Mutating a nanobody against a putative Fis-like DNA-binding protein

The target is a putative Fis-like DNA-binding protein from Gammaproteobacteria.

Target sequence: MNASFSTAQVATLHQERRKSPLRDNVKNSLRLYLNSLSGHEPEELYKMFTEEVERPLLESVMEYCNGNQTKAARCLGLNRGTLRKKLKLYGLN

Starting nanobody: QLQLVESGGGLVQAGGSMRLSCAASRNLLMMIIGWHRQAPGKQRELVAKILGIETEYADSVKGRFTISRDNTKNTVYLQMNSLKVEDTAVYYCAAESLFFNYSYWGQGTQVTVSS

Predicted complex (target, then binder):
């Protein structure tokens, strides 16, 4: 069994996140996850990663817009219908 | 935002078995899910963790405990066999993001192993 998931490797990953560009941290975290599948195909990878980023993005923009969905959609560059669906998905409406 | 609810704890005799469940309010893929325990007067310690299909165990529980997951139920399990009195503790479920510095914790479930 590979030791890629070891406590020491996870601690190193957390330390690197504080000192490296976001793009490198995302790549390293994804490599760790994909390796943890031991050759099995990942499922819903795009959805899972995107939701981790979208939730805080939408929370922050909705706060900035004082809950105004029309303003938030404009700020985000999203169609209002699309924003409404995402807000329901995350329970932010 | 992410809620974790542990269940399955209780009283069991030494040598017995017990299974803990951790039900999550949403998908736990791409998170490190772990079981931790805290015995009276001791610091909380990691017992087992899982990421994808990869698992790791504390030395004190290897061969006796098994962590597993059911992604269709957003639930992680800890099967505990050959229980010992020293396994007595409050067991906590935790989920840690791979991408961000945050984690979520359950409220804990008491496991008491009597001799």
């Amino acid at each position: 069994m590979n030791a890629s998931f070891s406590t020491a490797q996870v601690a190193t990953l957390h330390q690197e996140r504080r000192k490296s560009p976001l793009r490198d941290n995302v790549k390293n975290s994804l490599r760790l996850y994909l390796n943890s599948l031991s050759g099995h195909e990942p499922e819903e990878l795009y959805k899972m990663f995107t939701e981790e980023v979208e939730r805080p993005l939408l929370e922050s923009v909705m706060e900035y817009c004082n809950g105004n969905q029309t303003k938030a959609a404009r700020c985000l560059g999203l169609n209002r219908g699309t924003l409404r669906k995402k807000l329901k998905l995350y329970g932010l409406n | 935002q992410l809620q974790l609810v542990e269940s399955g704890g209780g009283l069991v005799q030494a040598g017995g078995s017990m299974r803990l469940s951790c039900a999550a309010s949403r998908n736990l893929l791409m998170m490190i899910i772990g079981w931790h325990r805290q015995a009276p007067g001791k610091q909380r310690e990691l017992v087992a963790k899982i990421l994808g299909i990869e698992t790791e165990y504390a030395d004190s529980v290897k061969g006796r405990f098994t962590i597993s997951r059911d992604n269709t139920k957003n639930t992680v399990y800890l099967q505990m066999n050959s229980l010992k009195v020293e396994d007595t503790a409050v067991y906590y479920c935790a989920a840690e993001s791979l991408f961000f510095n945050y984690s979520y914790w359950g409220q804990g479930t008491q496991v008491t192993v009597s001799s």

All structures and mutation effects here are inferred from computer predictions, not measured.

The first trial makes L51->G, E54->R and F99->M in the nanobody. L51 lies against target F5, L32, Y33 and S36, E54 hydrogen-bonds to target S36 and S38, and F99 rests on target V26, S29, L30 and F49. Predicted binding is reduced. The model cannot place the variant reliably, perhaps because glycine strips away much hydrophobic contact.

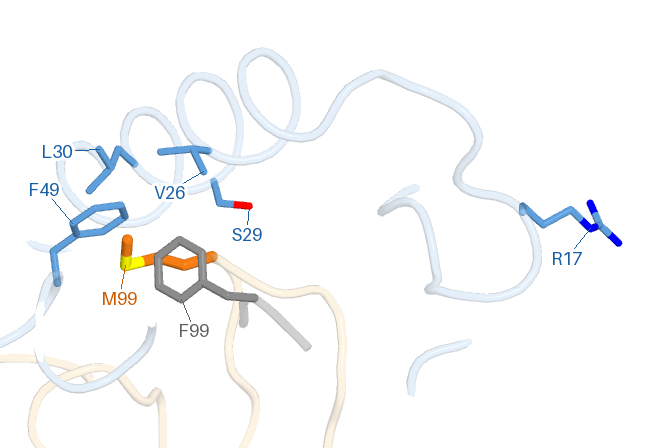
F99->M near target V26, L30 and F49, with the old side chain gray, the new one orange and the target blue. Each close-up shows one of several predicted models, with close polar atoms joined by dashes; a bond that most other predictions lack is treated as absent in the text.

Next come R26->K, S97->L and F99->Y. R26 forms a salt bridge with target E52, S97 grazes target R17 and E52, and F99 covers the patch around target F49. The variant underperforms in silico. Its placement is uncertain, but crowding from leucine or a hydroxyl on that nonpolar patch could be responsible.

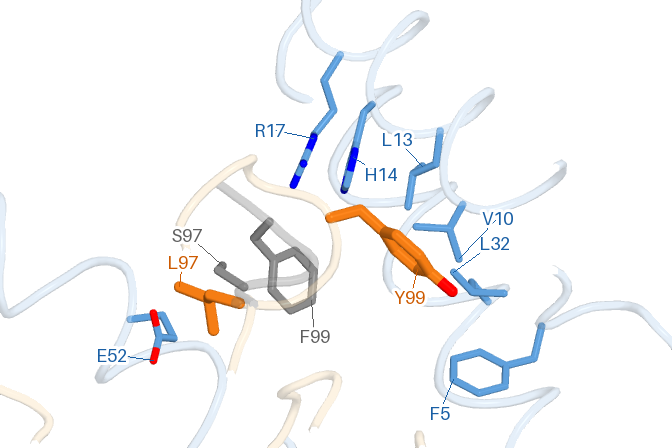
F99->Y and S97->L overlaid on the earlier pose, with target H14, R17, L32 and E52.

Trial 3 combines R26->A, N27->Y and F99->V, whose original side chains meet target E52, M48 and F49, respectively. It comes out behind the starting design in the prediction. No dependable complex emerges, and losing both a salt bridge and hydrophobic bulk is a plausible cause.

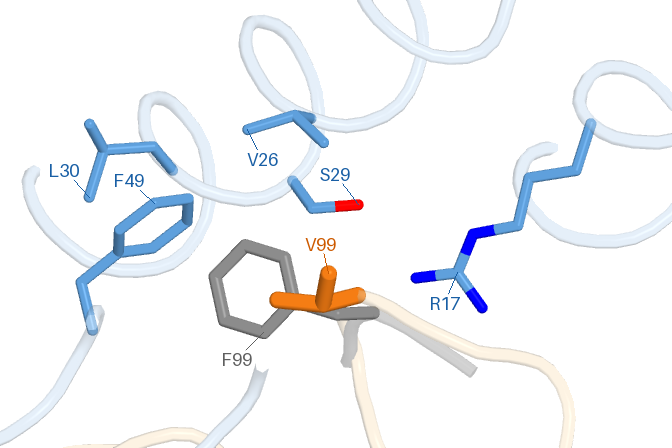
F99->V with target V26, S29, L30 and F49.

Trial 4 makes only I53->Y, in CDR2, where isoleucine touches target L37 and S38 and shares a backbone hydrogen bond with target S36. Predicted binding improves, making this the current lead. Tyrosine keeps the backbone bond and the L37 contact while trading target S38 for H40. Its longer, flat side chain probably fits better where the target helix gives way to a loop.

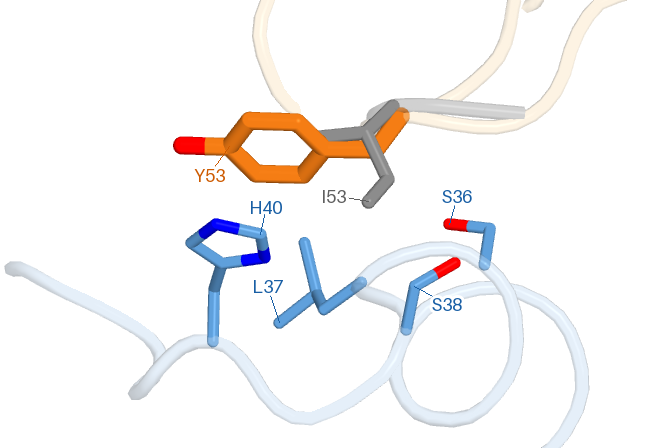
I53->Y beside target S36, L37, S38 and H40.

Trial 5 brings G52->Y, E54->K and E56->D. G52 skims target S36 and L37, E54 hydrogen-bonds to target S38, and E56 to the backbone of target T7. By the model, this variant is less likely to bind than the current lead. There is no trustworthy pose, though a ring replacing glycine could crowd the helix or distort the CDR2 turn.

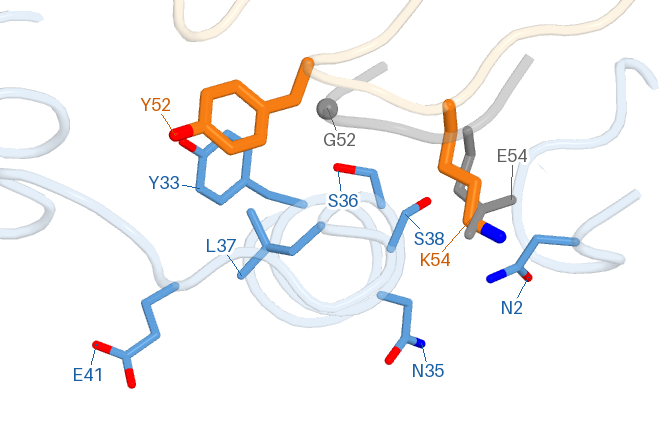
E54->K and G52->Y near target N35, S36, L37 and S38.

Trial 6 makes M30->L, M31->Y, E54->K and F99->L. M30 contacts target Y33, L45 and M48, M31 has no stable partner, E54 bonds to target S38, and F99 occupies the patch around target F49. The result is a better predicted binder, and all four mutations are kept. Binder L30 exchanges target L45 for F49, Y31 leans on and hydrogen-bonds to target E52, and K54 bonds to the backbone of target N35. L99 meets target F49 and E52, with a backbone bond to target N25. Y31 seems to take over the E52 bond that binder Y102 loses, but no single mutation can be credited.

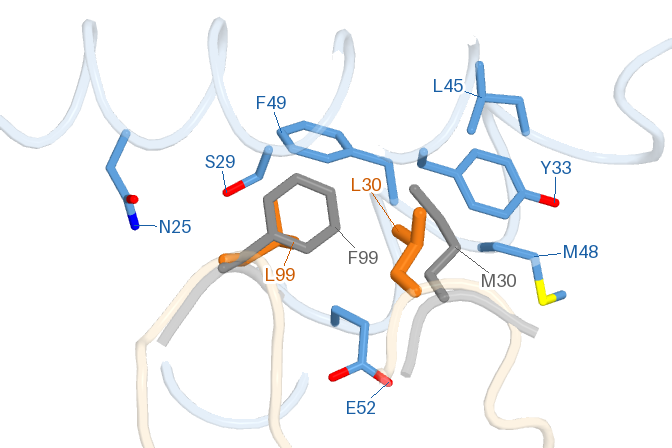
F99->L and M30->L among target Y33, M48, F49 and E52.

Trial 7 tests L98->I in CDR3, where leucine touches target Y33 and bonds through its backbone to target S29. Predicted binding is essentially unchanged, so the current lead stays. The pose shifts, and isoleucine adds packing against target S29 and a backbone bond to target R17. Binder L99 loses its bond to target N25, which may offset the gains.

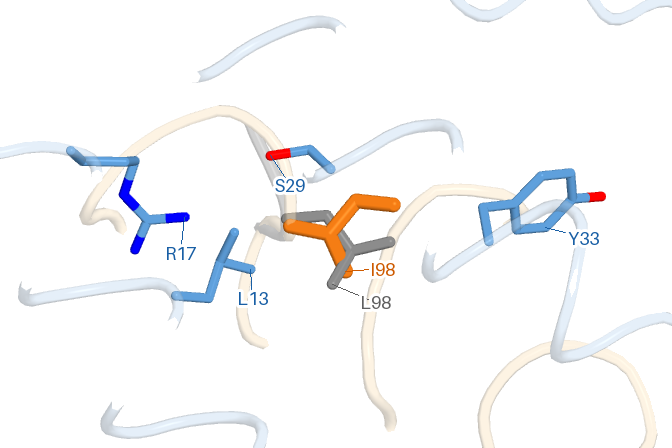
L98->I in the new pose, with target R17, S29 and Y33.

Trial 8 combines L29->G, E56->D and Y102->V. L29 rests on target M48, E56 now has no lasting contact, and Y102 only brushes target E52. This comes out ahead in the prediction and becomes the current lead. None of the new residues makes more than a glancing contact, so the contacts do not explain the gain. Glycine may let CDR1 settle more comfortably.

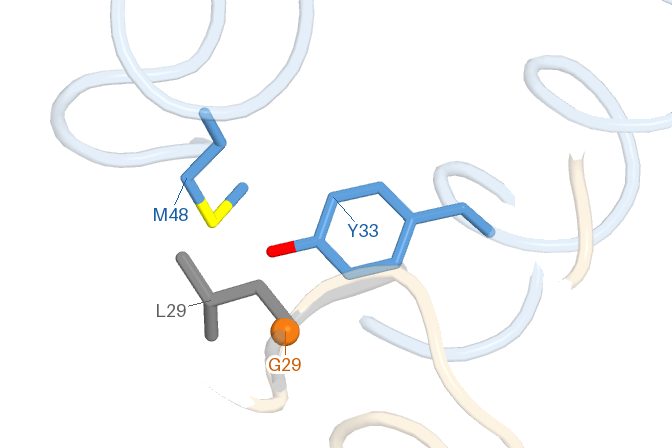
L29->G in the new pose, beside target Y33 and M48.

Trial 9 makes G29->N, I32->L and N101->Y. G29 grazes target Y33 and M48, I32 touches target F5, and N101 skims target R17. The variant is a poorer predicted binder. N29 packs against target Y33 and M48, and Y101 bonds to the backbone of target R17, but binder L32 loses target F5, and binder N27 and L51 lose target M48 and Y33, respectively. The new contacts may be displacing more useful ones.

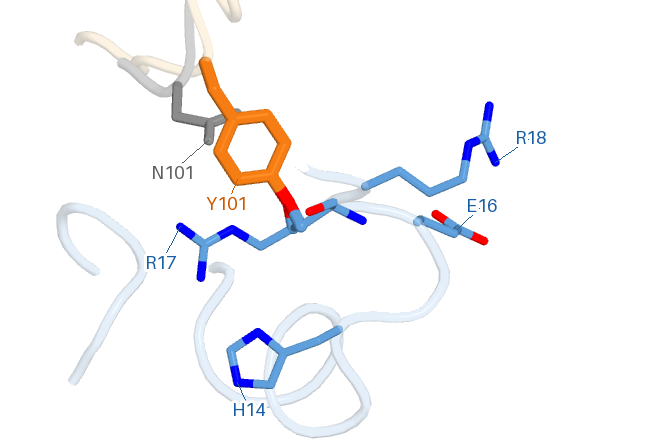
N101->Y near target H14, E16, R17 and R18.

In trial 10 the mutations are I50->V, L51->V and Y53->F. I50 brushes target F5, L51 spans target F5, L32, Y33 and S36, and Y53 lies on target L37 and H40. Predicted binding falls. Phenylalanine preserves the tyrosine's contacts, whereas V51 retains only target S36, so the shorter side chain at 51 is the likeliest cause.

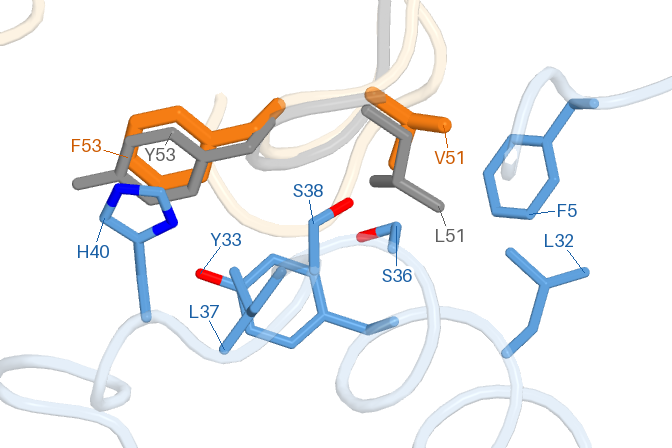
Y53->F and L51->V with target L32, Y33, S36, L37 and H40.

Trial 11 introduces G29->I, G52->M and K54->Y. G29 lightly touches target Y33 and M48, G52 skims target S36 and L37, and K54 rests on target S36. It comes out far behind in the prediction. Y54 keeps that contact, and I29 and M52 both press on target Y33, which binder L51 and L98 lose. Bulk at the two glycines probably pushes these leucines off the ring.

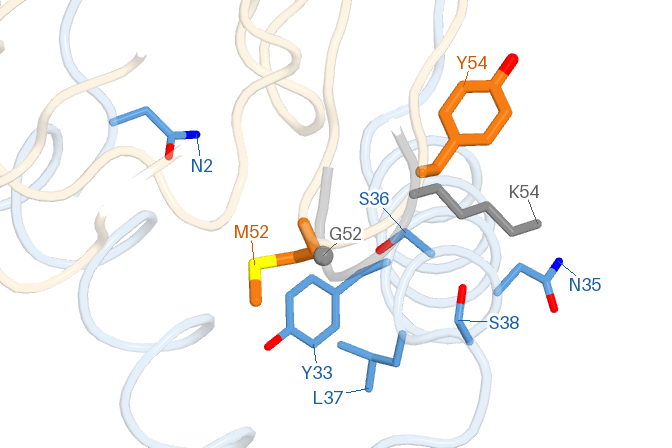
K54->Y and G52->M near target Y33, S36 and L37.

Trial 12 joins L28->T and I33->V, at positions without persistent target contact, to L98->I, where leucine meets target S29 and Y33. It outperforms the current lead in silico and replaces it. I98 keeps the backbone bond and packs across target S29, L32 and Y33, while T28 and V33 stay off the interface. Since L98->I alone was neutral earlier, any benefit from it may depend on the surrounding mutations.

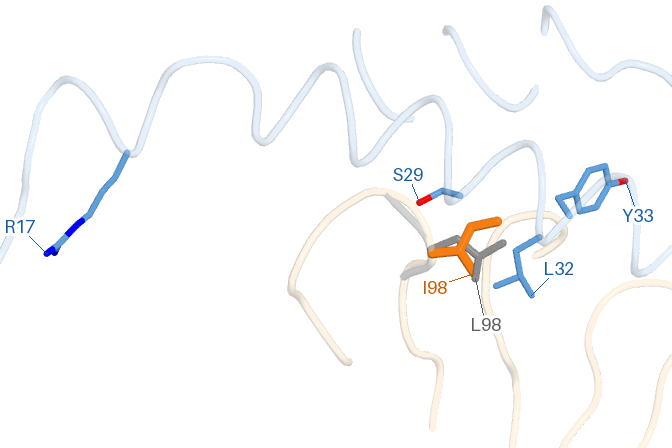
L98->I against target S29, L32 and Y33.

Trial 13 restores three starting residues through Y53->I, I98->L and L99->F. Y53 reaches target H40, I98 covers target S29, L32 and Y33, and L99 contacts target F49 and E52. The model finds this less likely to bind. F99 regains its original patch, but I53 gives up target H40 and L98 gives up target L32, losses that may outweigh that recovery.

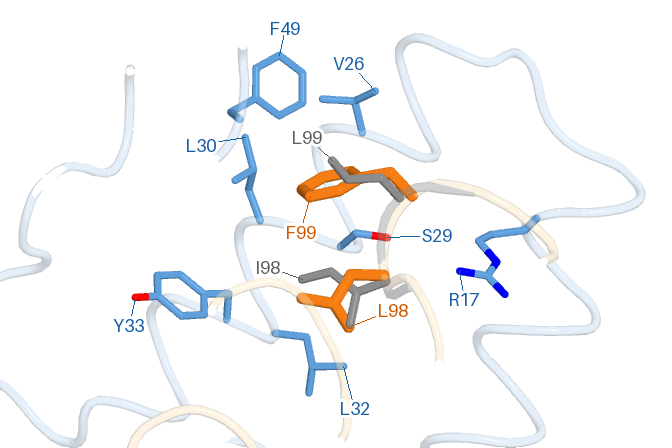
I98->L and L99->F in the new pose, with target V26, S29, Y33 and F49.

Trial 14 makes L30->Y, I98->V and L99->D. Binder L30 sits among target Y33, M48 and F49, I98 lies along target S29, L32 and Y33, and L99 adjoins target F49 and E52. Predicted binding is sharply reduced. No reliable pose is found, but aspartate would put a negative charge between an aromatic ring and a glutamate, and tyrosine may be too large for position 30.

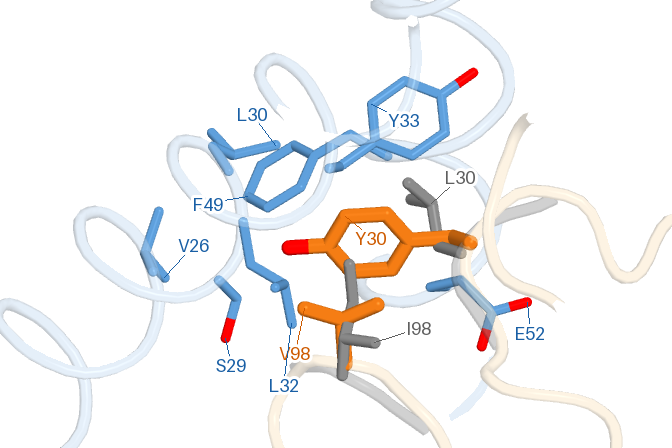
L30->Y and I98->V overlaid on the earlier pose, with target S29, Y33 and F49.

Trial 15 changes four residues that lack consistent target contacts: D56->E, N101->G, V102->E and S103->T. It comes out about level in the prediction and is not kept. E56 reaches target F5 and G101 grazes target H14 and R17, suggesting that these peripheral contacts matter little.

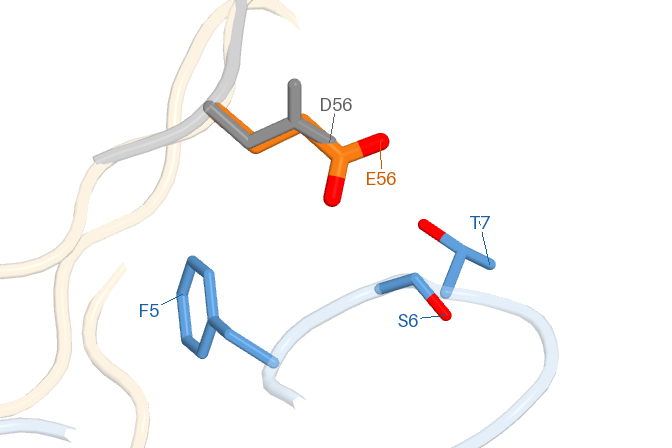
D56->E in the new pose, near target F5, S6 and T7.

Trial 16 combines G29->V, L30->N, Y53->N and L99->K. G29 skims target Y33 and M48, both leucines contact target F49, and Y53 covers target L37 and H40. This is a much poorer predicted binder. The model settles on no convincing complex, probably because polar or charged groups now face a largely hydrophobic surface.

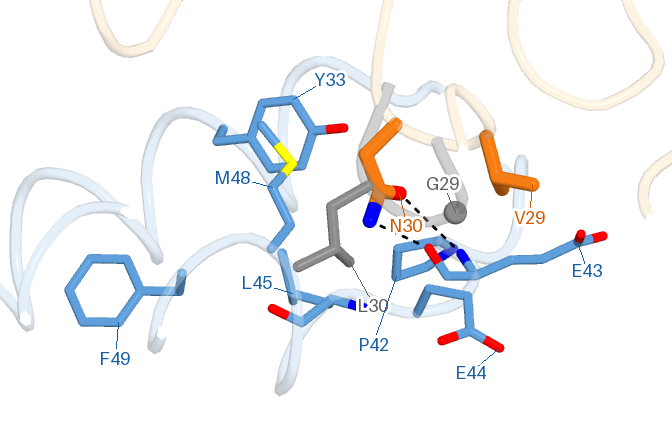
L30->N and G29->V with target Y33, L45, M48 and F49.

Trial 17 makes Y31->R alone, replacing the ring that lies against and hydrogen-bonds to target E52. The variant badly underperforms in silico. Arginine could in principle pair with that glutamate, yet the nanobody can no longer be placed with confidence. The tyrosine's shape seems to matter more here than an opposite charge.

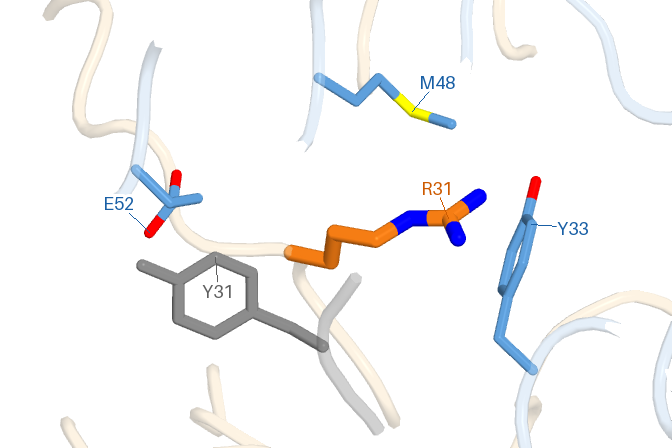
Y31->R overlaid on the earlier pose, with target Y33, M48 and E52.

Trial 18 makes Y31->T, I98->V and L99->F. Y31 engages target E52, I98 spans target S29, L32 and Y33, and L99 touches target F49 and E52. By the model, it is far less likely to bind. T31 loses target E52, and V98 leaves target L32 and Y33, touching target N28 and S29. F99 spreads over target V26, S29, F49 and V53, apparently without making up for those losses.

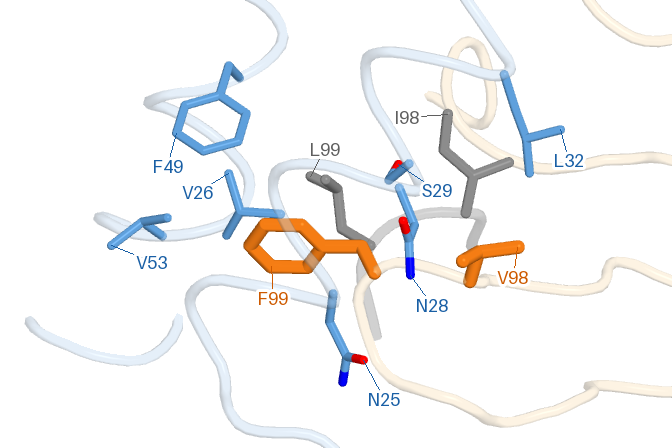
L99->F and I98->V among target V26, N28, S29, F49 and V53.

The best design overall is that of trial 12. It carries L28->T, L29->G, M30->L, M31->Y, I33->V, I53->Y, E54->K, E56->D, L98->I, F99->L and Y102->V. It is a far better predicted binder than the start, although its modelled interface is only moderately confident.

Final sequence: QLQLVESGGGLVQAGGSMRLSCAASRNTGLYIVGWHRQAPGKQRELVAKILGYKTDYADSVKGRFTISRDNTKNTVYLQMNSLKVEDTAVYYCAAESILFNVSYWGQGTQVTVSS

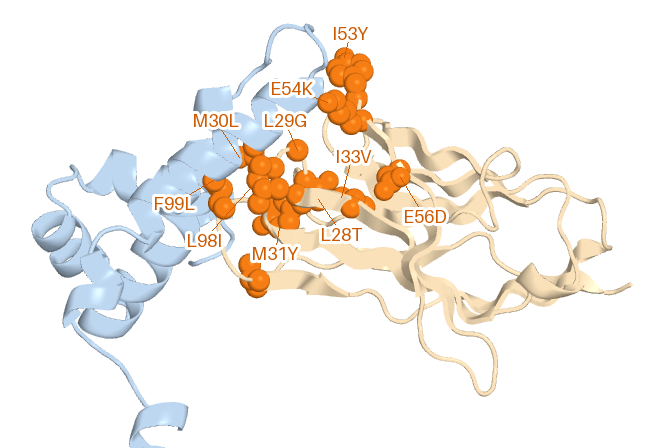
The final complex, with the target pale blue, the nanobody pale orange and side chains that differ from the start as orange spheres.

The predictions favor a binder that covers the target's helical surface around L32, Y33, M48 and F49 with medium-sized aliphatic side chains: leucine at binder positions 30, 51 and 99, and isoleucine or leucine at 98. They also favor tyrosine at 31 to engage target E52, alongside the salt bridge from binder R26, and an aromatic ring at 53 against target L37 and H40. Glycine at binder 29 and 52 appears to leave room for this packing. The clearest thing to avoid is arginine at 31. Judging from combined mutations, the predictions also disfavor bulk at those glycines, shorter side chains at 31, 51 or 98, and polar or charged residues at 30 and 99.